# Mutations in an antibody Fv designed against NifU

The target, nitrogen fixation protein NifU, has the sequence: MDMYAETILEHYRHPHNHGKLAGNVEHRESNPLCGDVITIYLMIENNKVKDVKFVGKGCAISQAATSLLTDEIKGKSLDEIKNLDKQFALELLGVEISAARMKCALLGIKALKLTVYDYLTRQDKTLKEKEFEVEDA

The starting Fv has the sequence: VH: QVQLQQSGAEVMKPGASVKISCKGTGYDGDNYKIEWVKQRPGHGLERIGEIKLKNGETNYNEKFRGKATFTADKSSKTAYMQLSSLTSEDSAVYYCARLHLVKYALAYWGQGTSVTVSS VL: DVLMTQTPLSLPVSLGDQASISCRSSQSLLSDNGNNYLEWYLQKPGQSPKLLIYKASRRQSGVPDRFSGSGSGTDFTLKISRVEAEDLGVYYCFQTGSTPYTFGGGTKLEIK

A model of the two together, with the target as the first chain:
Amino acid sequence: MDMYAETILEHYRHPHNHGKLAGNVEHRESNPLCGDVITIYLMIENNKVKDVKFVGKGCAISQAATSLLTDEIKGKSLDEIKNLDKQFALELLGVEISAARMKCALLGIKALKLTVYDYLTRQDKTLKEKEFEVEDA
Amino acid sequence: QVQLQQSGAEVMKPGASVKISCKGTGYDGDNYKIEWVKQRPGHGLERIGEIKLKNGETNYNEKFRGKATFTADKSSKTAYMQLSSLTSEDSAVYYCARLHLVKYALAYWGQGTSVTVSS
Amino acid sequence: DVLMTQTPLSLPVSLGDQASISCRSSQSLLSDNGNNYLEWYLQKPGQSPKLLIYKASRRQSGVPDRFSGSGSGTDFTLKISRVEAEDLGVYYCFQTGSTPYTFGGGTKLEIK
Repeated sequence: MDMYAETILEHYRHPHNHGKLAGNVEHRESNPLCGDVITIYLMIENNKVKDVKFVGKGCAISQAATSLLTDEIKGKSLDEIKNLDKQFALELLGVEISAARMKCALLGIKALKLTVYDYLTRQDKTLKEKEFEVEDA
Repeated sequence: QVQLQQSGAEVMKPGASVKISCKGTGYDGDNYKIEWVKQRPGHGLERIGEIKLKNGETNYNEKFRGKATFTADKSSKTAYMQLSSLTSEDSAVYYCARLHLVKYALAYWGQGTSVTVSS
Repeated sequence: DVLMTQTPLSLPVSLGDQASISCRSSQSLLSDNGNNYLEWYLQKPGQSPKLLIYKASRRQSGVPDRFSGSGSGTDFTLKISRVEAEDLGVYYCFQTGSTPYTFGGGTKLEIK
């Protein structure tokens, strides 16, 4: 088993940052095709992610991708998170993702960016959700 | 998988200019940075600077400002470095390297391009 | 700019020995996410540098487990538990915690 596949299985079996967080914003997202679900919890302070947790259920790809994602985003500014894209998510996983699995792979980053969108719209009601979309998500 | 292929060795006269290419294969997109590194014979590695392929934004070590100029063609995934007003101090091997977006480390290196400036 | 200081400059060893190389940065490489953005590279004669360790302690794919990285903040160590002939060359630390990214001066691992 190559190192990327071992990493995915480890994060699926023992997800990092798993659980609820008494933060200041949360967002739930689902993939209607397979029923995968992810909820992101953030503590945002000074326009940066101070802490992150997630809960969810679904396939190994969606859960592992989210676990890997949460390891990388603590300390990032909200602008940095807004600019994360499909390429970042795919490099996070490190394996080729089929078209059939693409929505699973991108569910976590989609949920994360929409969590940041939900937070920012508390202060600026003119923000557009499209500014936070992820290609193929 | 990810590979960086650099242009071949160059033998140059003092005062000339040279342009080195670094072509990337084995990855999608343009949201990454190419680092350029100099190594003179018998010396250590020295970072010259970087170019972001997506928007052409550059960052130079001040020592090389005016000496090195970076450009990129994102459609061909090729970065270029031009060295101007060559002197014997520019005789070196020049590497390109790509930063892994998640590991945040130079995981991919070109093979190096030797530049020799002879008087 | 972050100054990276490696010691020793040259490290003579016998095959099978443990080797230890130090890298110190002029400012902390520890990020808010708990990662230290410090890497180790090996350059063998006539070759491009090769990534060994990233984020201070994580081994790159294909790197033998006799290589280990440790440290946090400003002080970092690369250890080789049993030096083999293919481990000989020059080791560089490199920081990606603050722009501009900077290399250490290198440590030559060589046979006694």

Binder residues are marked HC (heavy chain) or LC (light chain) and numbered sequentially along each chain; unmarked residues belong to the target. Every structure and outcome described here is computed rather than measured.

The site combines helical residues Glu72, Gln87, Phe88, Glu91 and Leu92 with neighbouring loops. Initially, HC Leu101 and HC Val102 of CDR-H3 pack against these helices. HC Arg98 forms a salt bridge with Glu91, LC Lys55 forms another with Glu72, and HC Asn31 hydrogen-bonds to Asp85. Each variant is made from, and compared with, the best design so far, called the reference.

## Variant 1: HC leucine 101 to phenylalanine

With HC leucine 101 changed to phenylalanine, the Fv is predicted to bind far less strongly. The leucine packs against Gln87, Phe88 and Glu91, and its backbone hydrogen-bonds to Glu91. The variant has no reliable pose, so poor accommodation of the rigid ring is only a possible explanation.

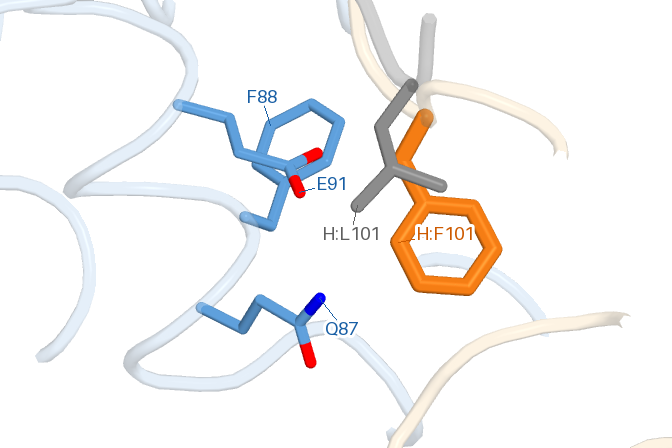
HC leucine 101 to phenylalanine beside Gln87, Phe88 and Glu91, with the old side chain gray, the new one orange and target residues blue. Here and below, any dashes link polar atoms that lie close in one sampled model; the description keeps to bonds found in a majority of the models.

## Variant 2: HC aspartate 28 to serine

The predicted interface for HC aspartate 28 to serine is far better than the reference's. In CDR-H1, the aspartate only grazes Gln87, whereas the serine hydrogen-bonds to Gln87 through its backbone and also to the backbone of Ile97. HC Asp30 and LC Asp32 gain backbone hydrogen bonds to Gln87 and Lys48, respectively, and HC Lys54 pairs with Glu135, although HC Leu101 leaves Phe88. Removing a negative charge plausibly eases the approach to this acidic surface. This variant becomes the reference.

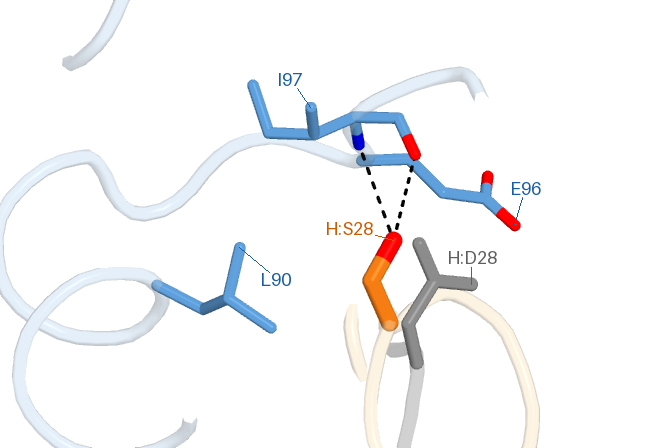
HC aspartate 28 to serine near Leu90, Glu96 and Ile97, with the old binder superposed on the new pose.

## Variant 3: HC histidine 100 to asparagine

Predicted binding by the HC histidine 100 to asparagine variant trails that of the reference. The CDR-H3 histidine rests against Glu91, which the shorter asparagine hardly reaches. The ring probably supplies useful contact surface, and it is retained.

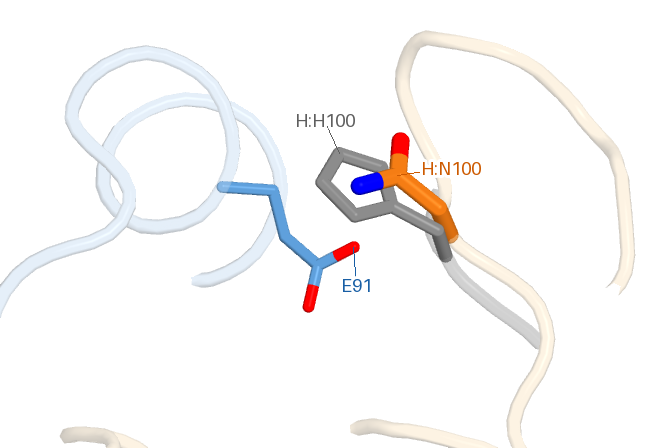
HC histidine 100 to asparagine beside Glu91.

## Variant 4: HC serine 28 to tryptophan and HC leucine 101 to arginine

With HC serine 28 to tryptophan and HC leucine 101 to arginine introduced, predicted affinity falls. The tryptophan makes no stable contact in place of the serine's hydrogen bonds. The arginine keeps the packing and backbone bond to Glu91 but loses Gln87. The pose moves, bringing HC Tyr27 onto Glu91 and HC His100 onto Leu92 while breaking hydrogen bonds from HC Asp30 and HC Asn31. Either bulkier residue could be responsible, and neither is kept.

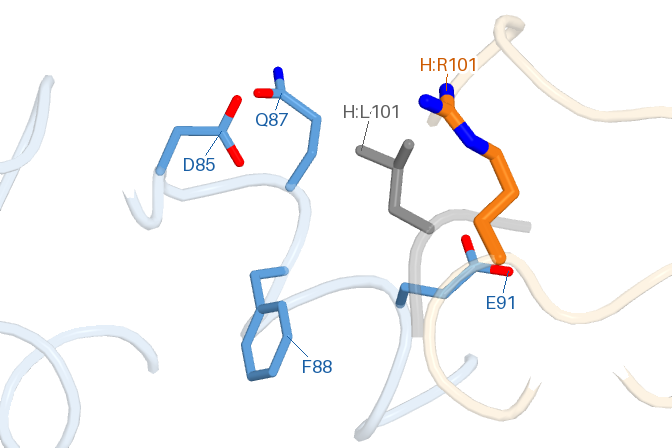
HC leucine 101 to arginine near Asp85, Gln87, Phe88 and Glu91.

## Variant 5: HC leucine 101 to tyrosine and LC asparagine 33 to glycine

When HC leucine 101 to tyrosine and LC asparagine 33 to glycine are introduced, modelled binding declines. The tyrosine adds packing against Asp85 and Phe88 and a hydrogen bond to Asp85. The glycine, in CDR-L1, gives up the asparagine's hydrogen bond to Glu80. The bond from HC Ser28 to Gln87 and the salt bridge from HC Lys54 to Glu135 also disappear. The reference stands.

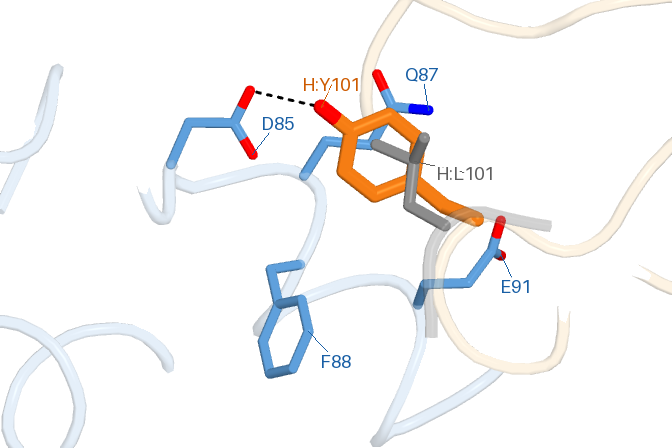
HC leucine 101 to tyrosine near Asp85, Gln87, Phe88 and Glu91.

## Variant 6: HC leucine 101 to tyrosine

On its own, HC leucine 101 to tyrosine reduces predicted binding. The ring again reaches Asp85 and Phe88, but HC Ser28 loses Gln87, HC Val102 loses Glu91 and LC Asp32 loses Lys48. Despite a new backbone bond between HC Gly26 and Glu96, the large side chain seems to gain contacts at the expense of others. It is not carried forward.

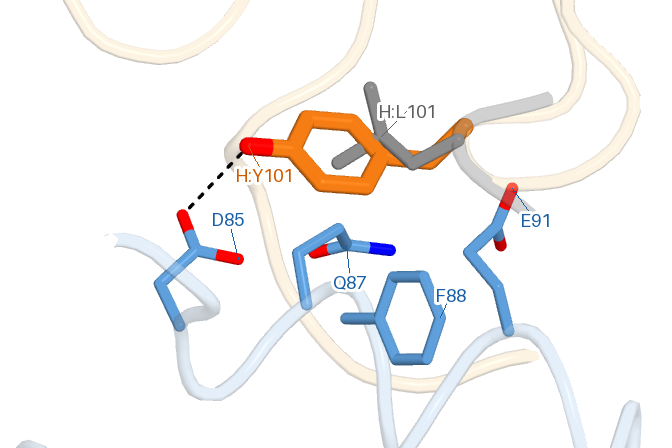
HC leucine 101 to tyrosine as a single mutation, with Asp85, Gln87, Phe88 and Glu91.

## Variant 7: HC serine 28 to glycine and LC arginine 58 to serine

Changing HC serine 28 to glycine and LC arginine 58 to serine is expected to make the Fv bind more strongly. The glycine keeps the backbone bond to Gln87 but drops the bond to Ile97, and the CDR-L2 mutation removes a salt bridge with Glu72. Meanwhile, HC Tyr27 settles against the loop formed by Gly94, Val95 and Glu96. This packing may outweigh the losses, though the comparison cannot separate the two mutations. Both enter the reference.

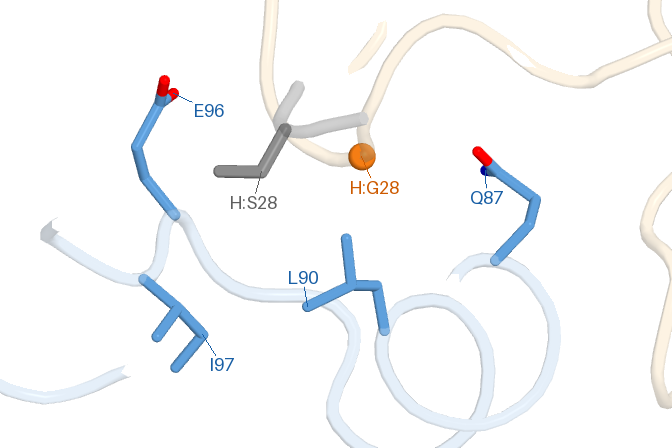
HC serine 28 to glycine near Gln87, Leu90, Glu96 and Ile97.

## Variant 8: HC glycine 28 to alanine and HC leucine 101 to phenylalanine

The modelled interface for HC glycine 28 to alanine with HC leucine 101 to phenylalanine is far worse than the reference's. In the reference both positions contact Gln87, and the leucine also touches Glu91; the variant yields no dependable pose. Phenylalanine alone does the same in variant 1, so the alanine's effect is unresolved. Neither is kept.

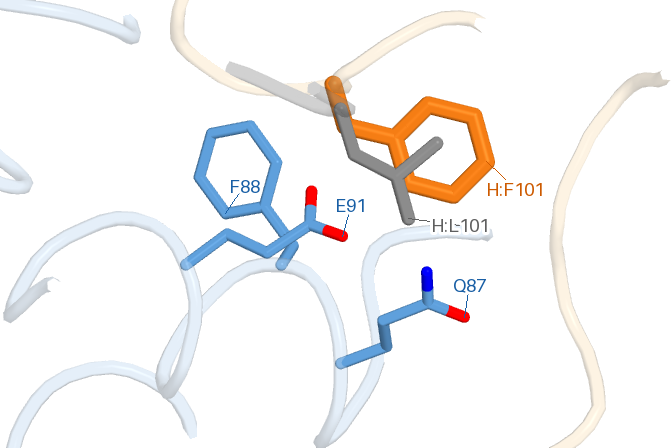
HC leucine 101 to phenylalanine beside Gln87, Phe88 and Glu91.

## Variant 9: HC glycine 28 to serine

Predicted binding by the HC glycine 28 to serine variant falls far behind that of the reference. The serine regains its bond to Ile97 and touches Leu90, but HC Tyr27 loses its packing on Gly94, Val95 and Glu96. Because LC Ser58 remains, this reversal isolates the glycine's benefit. Its small size or backbone freedom probably lets the adjacent tyrosine lie against the target loop. Glycine stays.

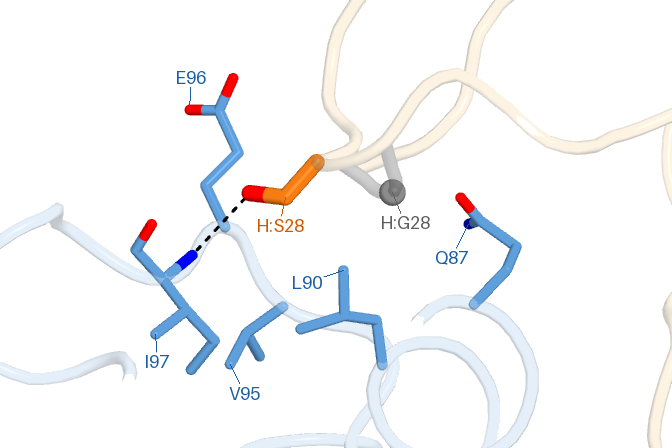
HC glycine 28 to serine near Gln87, Leu90, Val95, Glu96 and Ile97.

## Variant 10: HC leucine 101 to valine

With HC leucine 101 to valine introduced, computed affinity rises. In the current reference, the leucine packs only against Gln87 and Glu91. Valine keeps both and recovers the Phe88 contact and the backbone hydrogen bond to Glu91. A compact hydrophobic side chain may seat the loop more closely than the larger residues tried here. This variant becomes the reference.

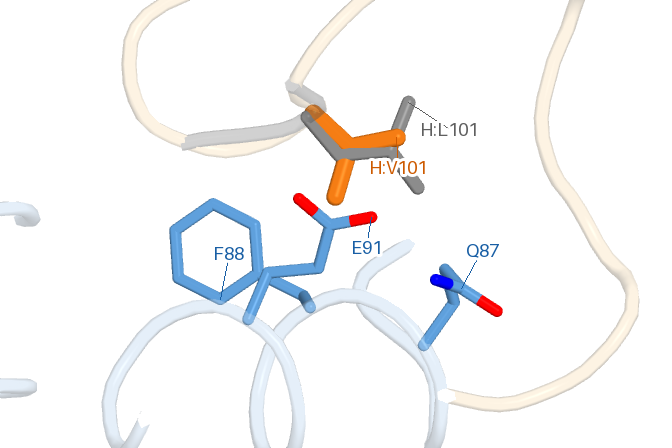
HC leucine 101 to valine beside Gln87, Phe88 and Glu91.

## Variant 11: HC glycine 26 to valine

When HC glycine 26 to valine is introduced, predicted binding declines. Both residues merely brush Glu96, so local contacts do not explain the result. HC His100 loses a hydrogen bond that it makes to Glu91 in the reference, perhaps an indirect effect of constraining CDR-H1. Glycine is retained.

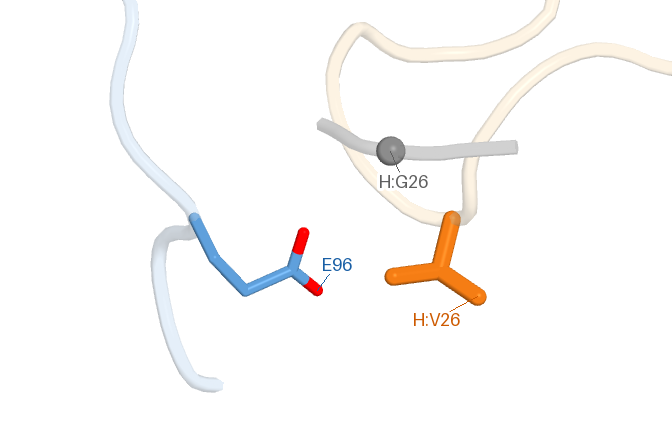
HC glycine 26 to valine near Glu96.

## Variant 12: HC tyrosine 27 to threonine and HC tyrosine 32 to leucine

Together, HC tyrosine 27 to threonine and HC tyrosine 32 to leucine greatly reduce predicted binding. HC Tyr27 covers Glu91, Gly94, Val95 and Glu96, whereas threonine only skims Glu96. The leucine likewise gives up most of the packing on Gln87. HC His100 loses its bond to Glu91, and HC Asp30 approaches the like-charged Glu135. Both rings may contribute, in unknown proportions, and both stay.

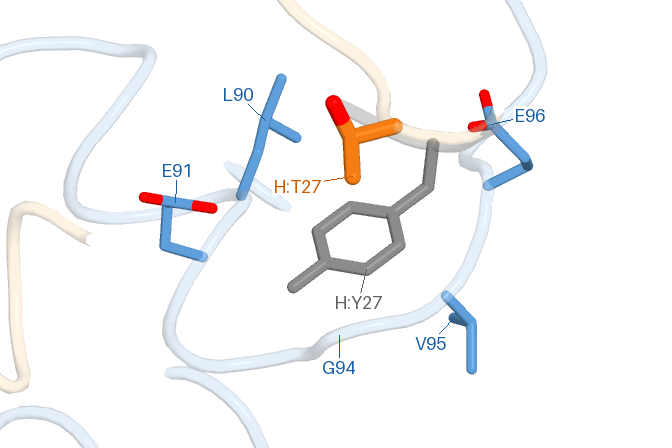
HC tyrosine 27 to threonine near Leu90, Glu91, Gly94, Val95 and Glu96.

## Variant 13: HC tyrosine 27 to histidine and HC valine 102 to tryptophan

With HC tyrosine 27 changed to histidine and HC valine 102 to tryptophan, the Fv is expected to bind far less strongly. The pair alters the ring on the Gly94 loop and the valine that packs against Glu72, Phe88, Glu91 and Leu92. No convincing pose emerges. Tryptophan may be too large for that space, but neither mutation is tested alone, and neither is kept.

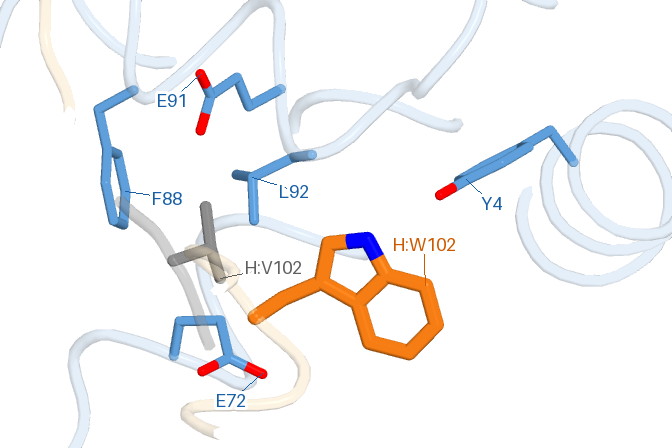
HC valine 102 to tryptophan near Tyr4, Glu72, Phe88, Glu91 and Leu92.

## Variant 14: HC tyrosine 32 to isoleucine

The predicted interface for HC tyrosine 32 to isoleucine is worse than the reference's. The tyrosine packs against Gln87, which isoleucine scarcely contacts, and HC Asp30 again nears Glu135. As with leucine, an aliphatic side chain appears to lack the ring's reach. Tyrosine is retained.

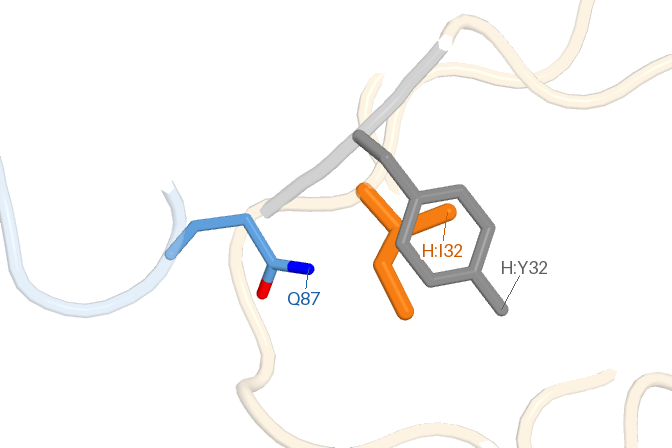
HC tyrosine 32 to isoleucine beside Gln87.

## Final design and target preferences

The best design is variant 10, carrying HC aspartate 28 to glycine, HC leucine 101 to valine and LC arginine 58 to serine. Its interface is confidently modelled, and it is predicted to bind far better than the starting Fv.

Its sequence is: VH: QVQLQQSGAEVMKPGASVKISCKGTGYGGDNYKIEWVKQRPGHGLERIGEIKLKNGETNYNEKFRGKATFTADKSSKTAYMQLSSLTSEDSAVYYCARLHVVKYALAYWGQGTSVTVSS VL: DVLMTQTPLSLPVSLGDQASISCRSSQSLLSDNGNNYLEWYLQKPGQSPKLLIYKASSRQSGVPDRFSGSGSGTDFTLKISRVEAEDLGVYYCFQTGSTPYTFGGGTKLEIK

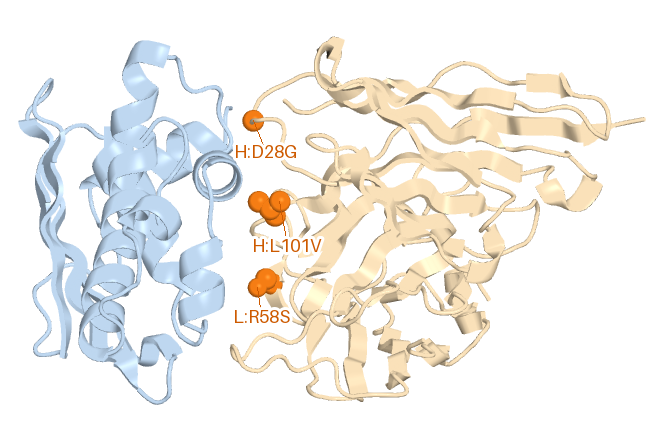
The final complex, with the target pale blue, the binder pale orange and side chains that differ from the start as orange spheres.

The predictions favor compact hydrophobic residues, HC Val101 and HC Val102, against Phe88 and Glu91, with HC His100 beside Glu91. In CDR-H1 they favor tyrosines at HC 27 and HC 32, covering the Gly94 loop and Gln87, and glycines at HC 26 and HC 28. Around this core, HC Arg98, HC Lys54 and LC Lys55 pair with Glu91, Glu135 and Glu72, while HC Asn31 and LC Asn33 hydrogen-bond to Asp85 and Glu80, although none is varied alone. The predictions disfavor aromatic bulk at HC 101, negative charge at HC 28, smaller replacements for the contacting rings, and local contacts gained at the cost of neighbouring packing.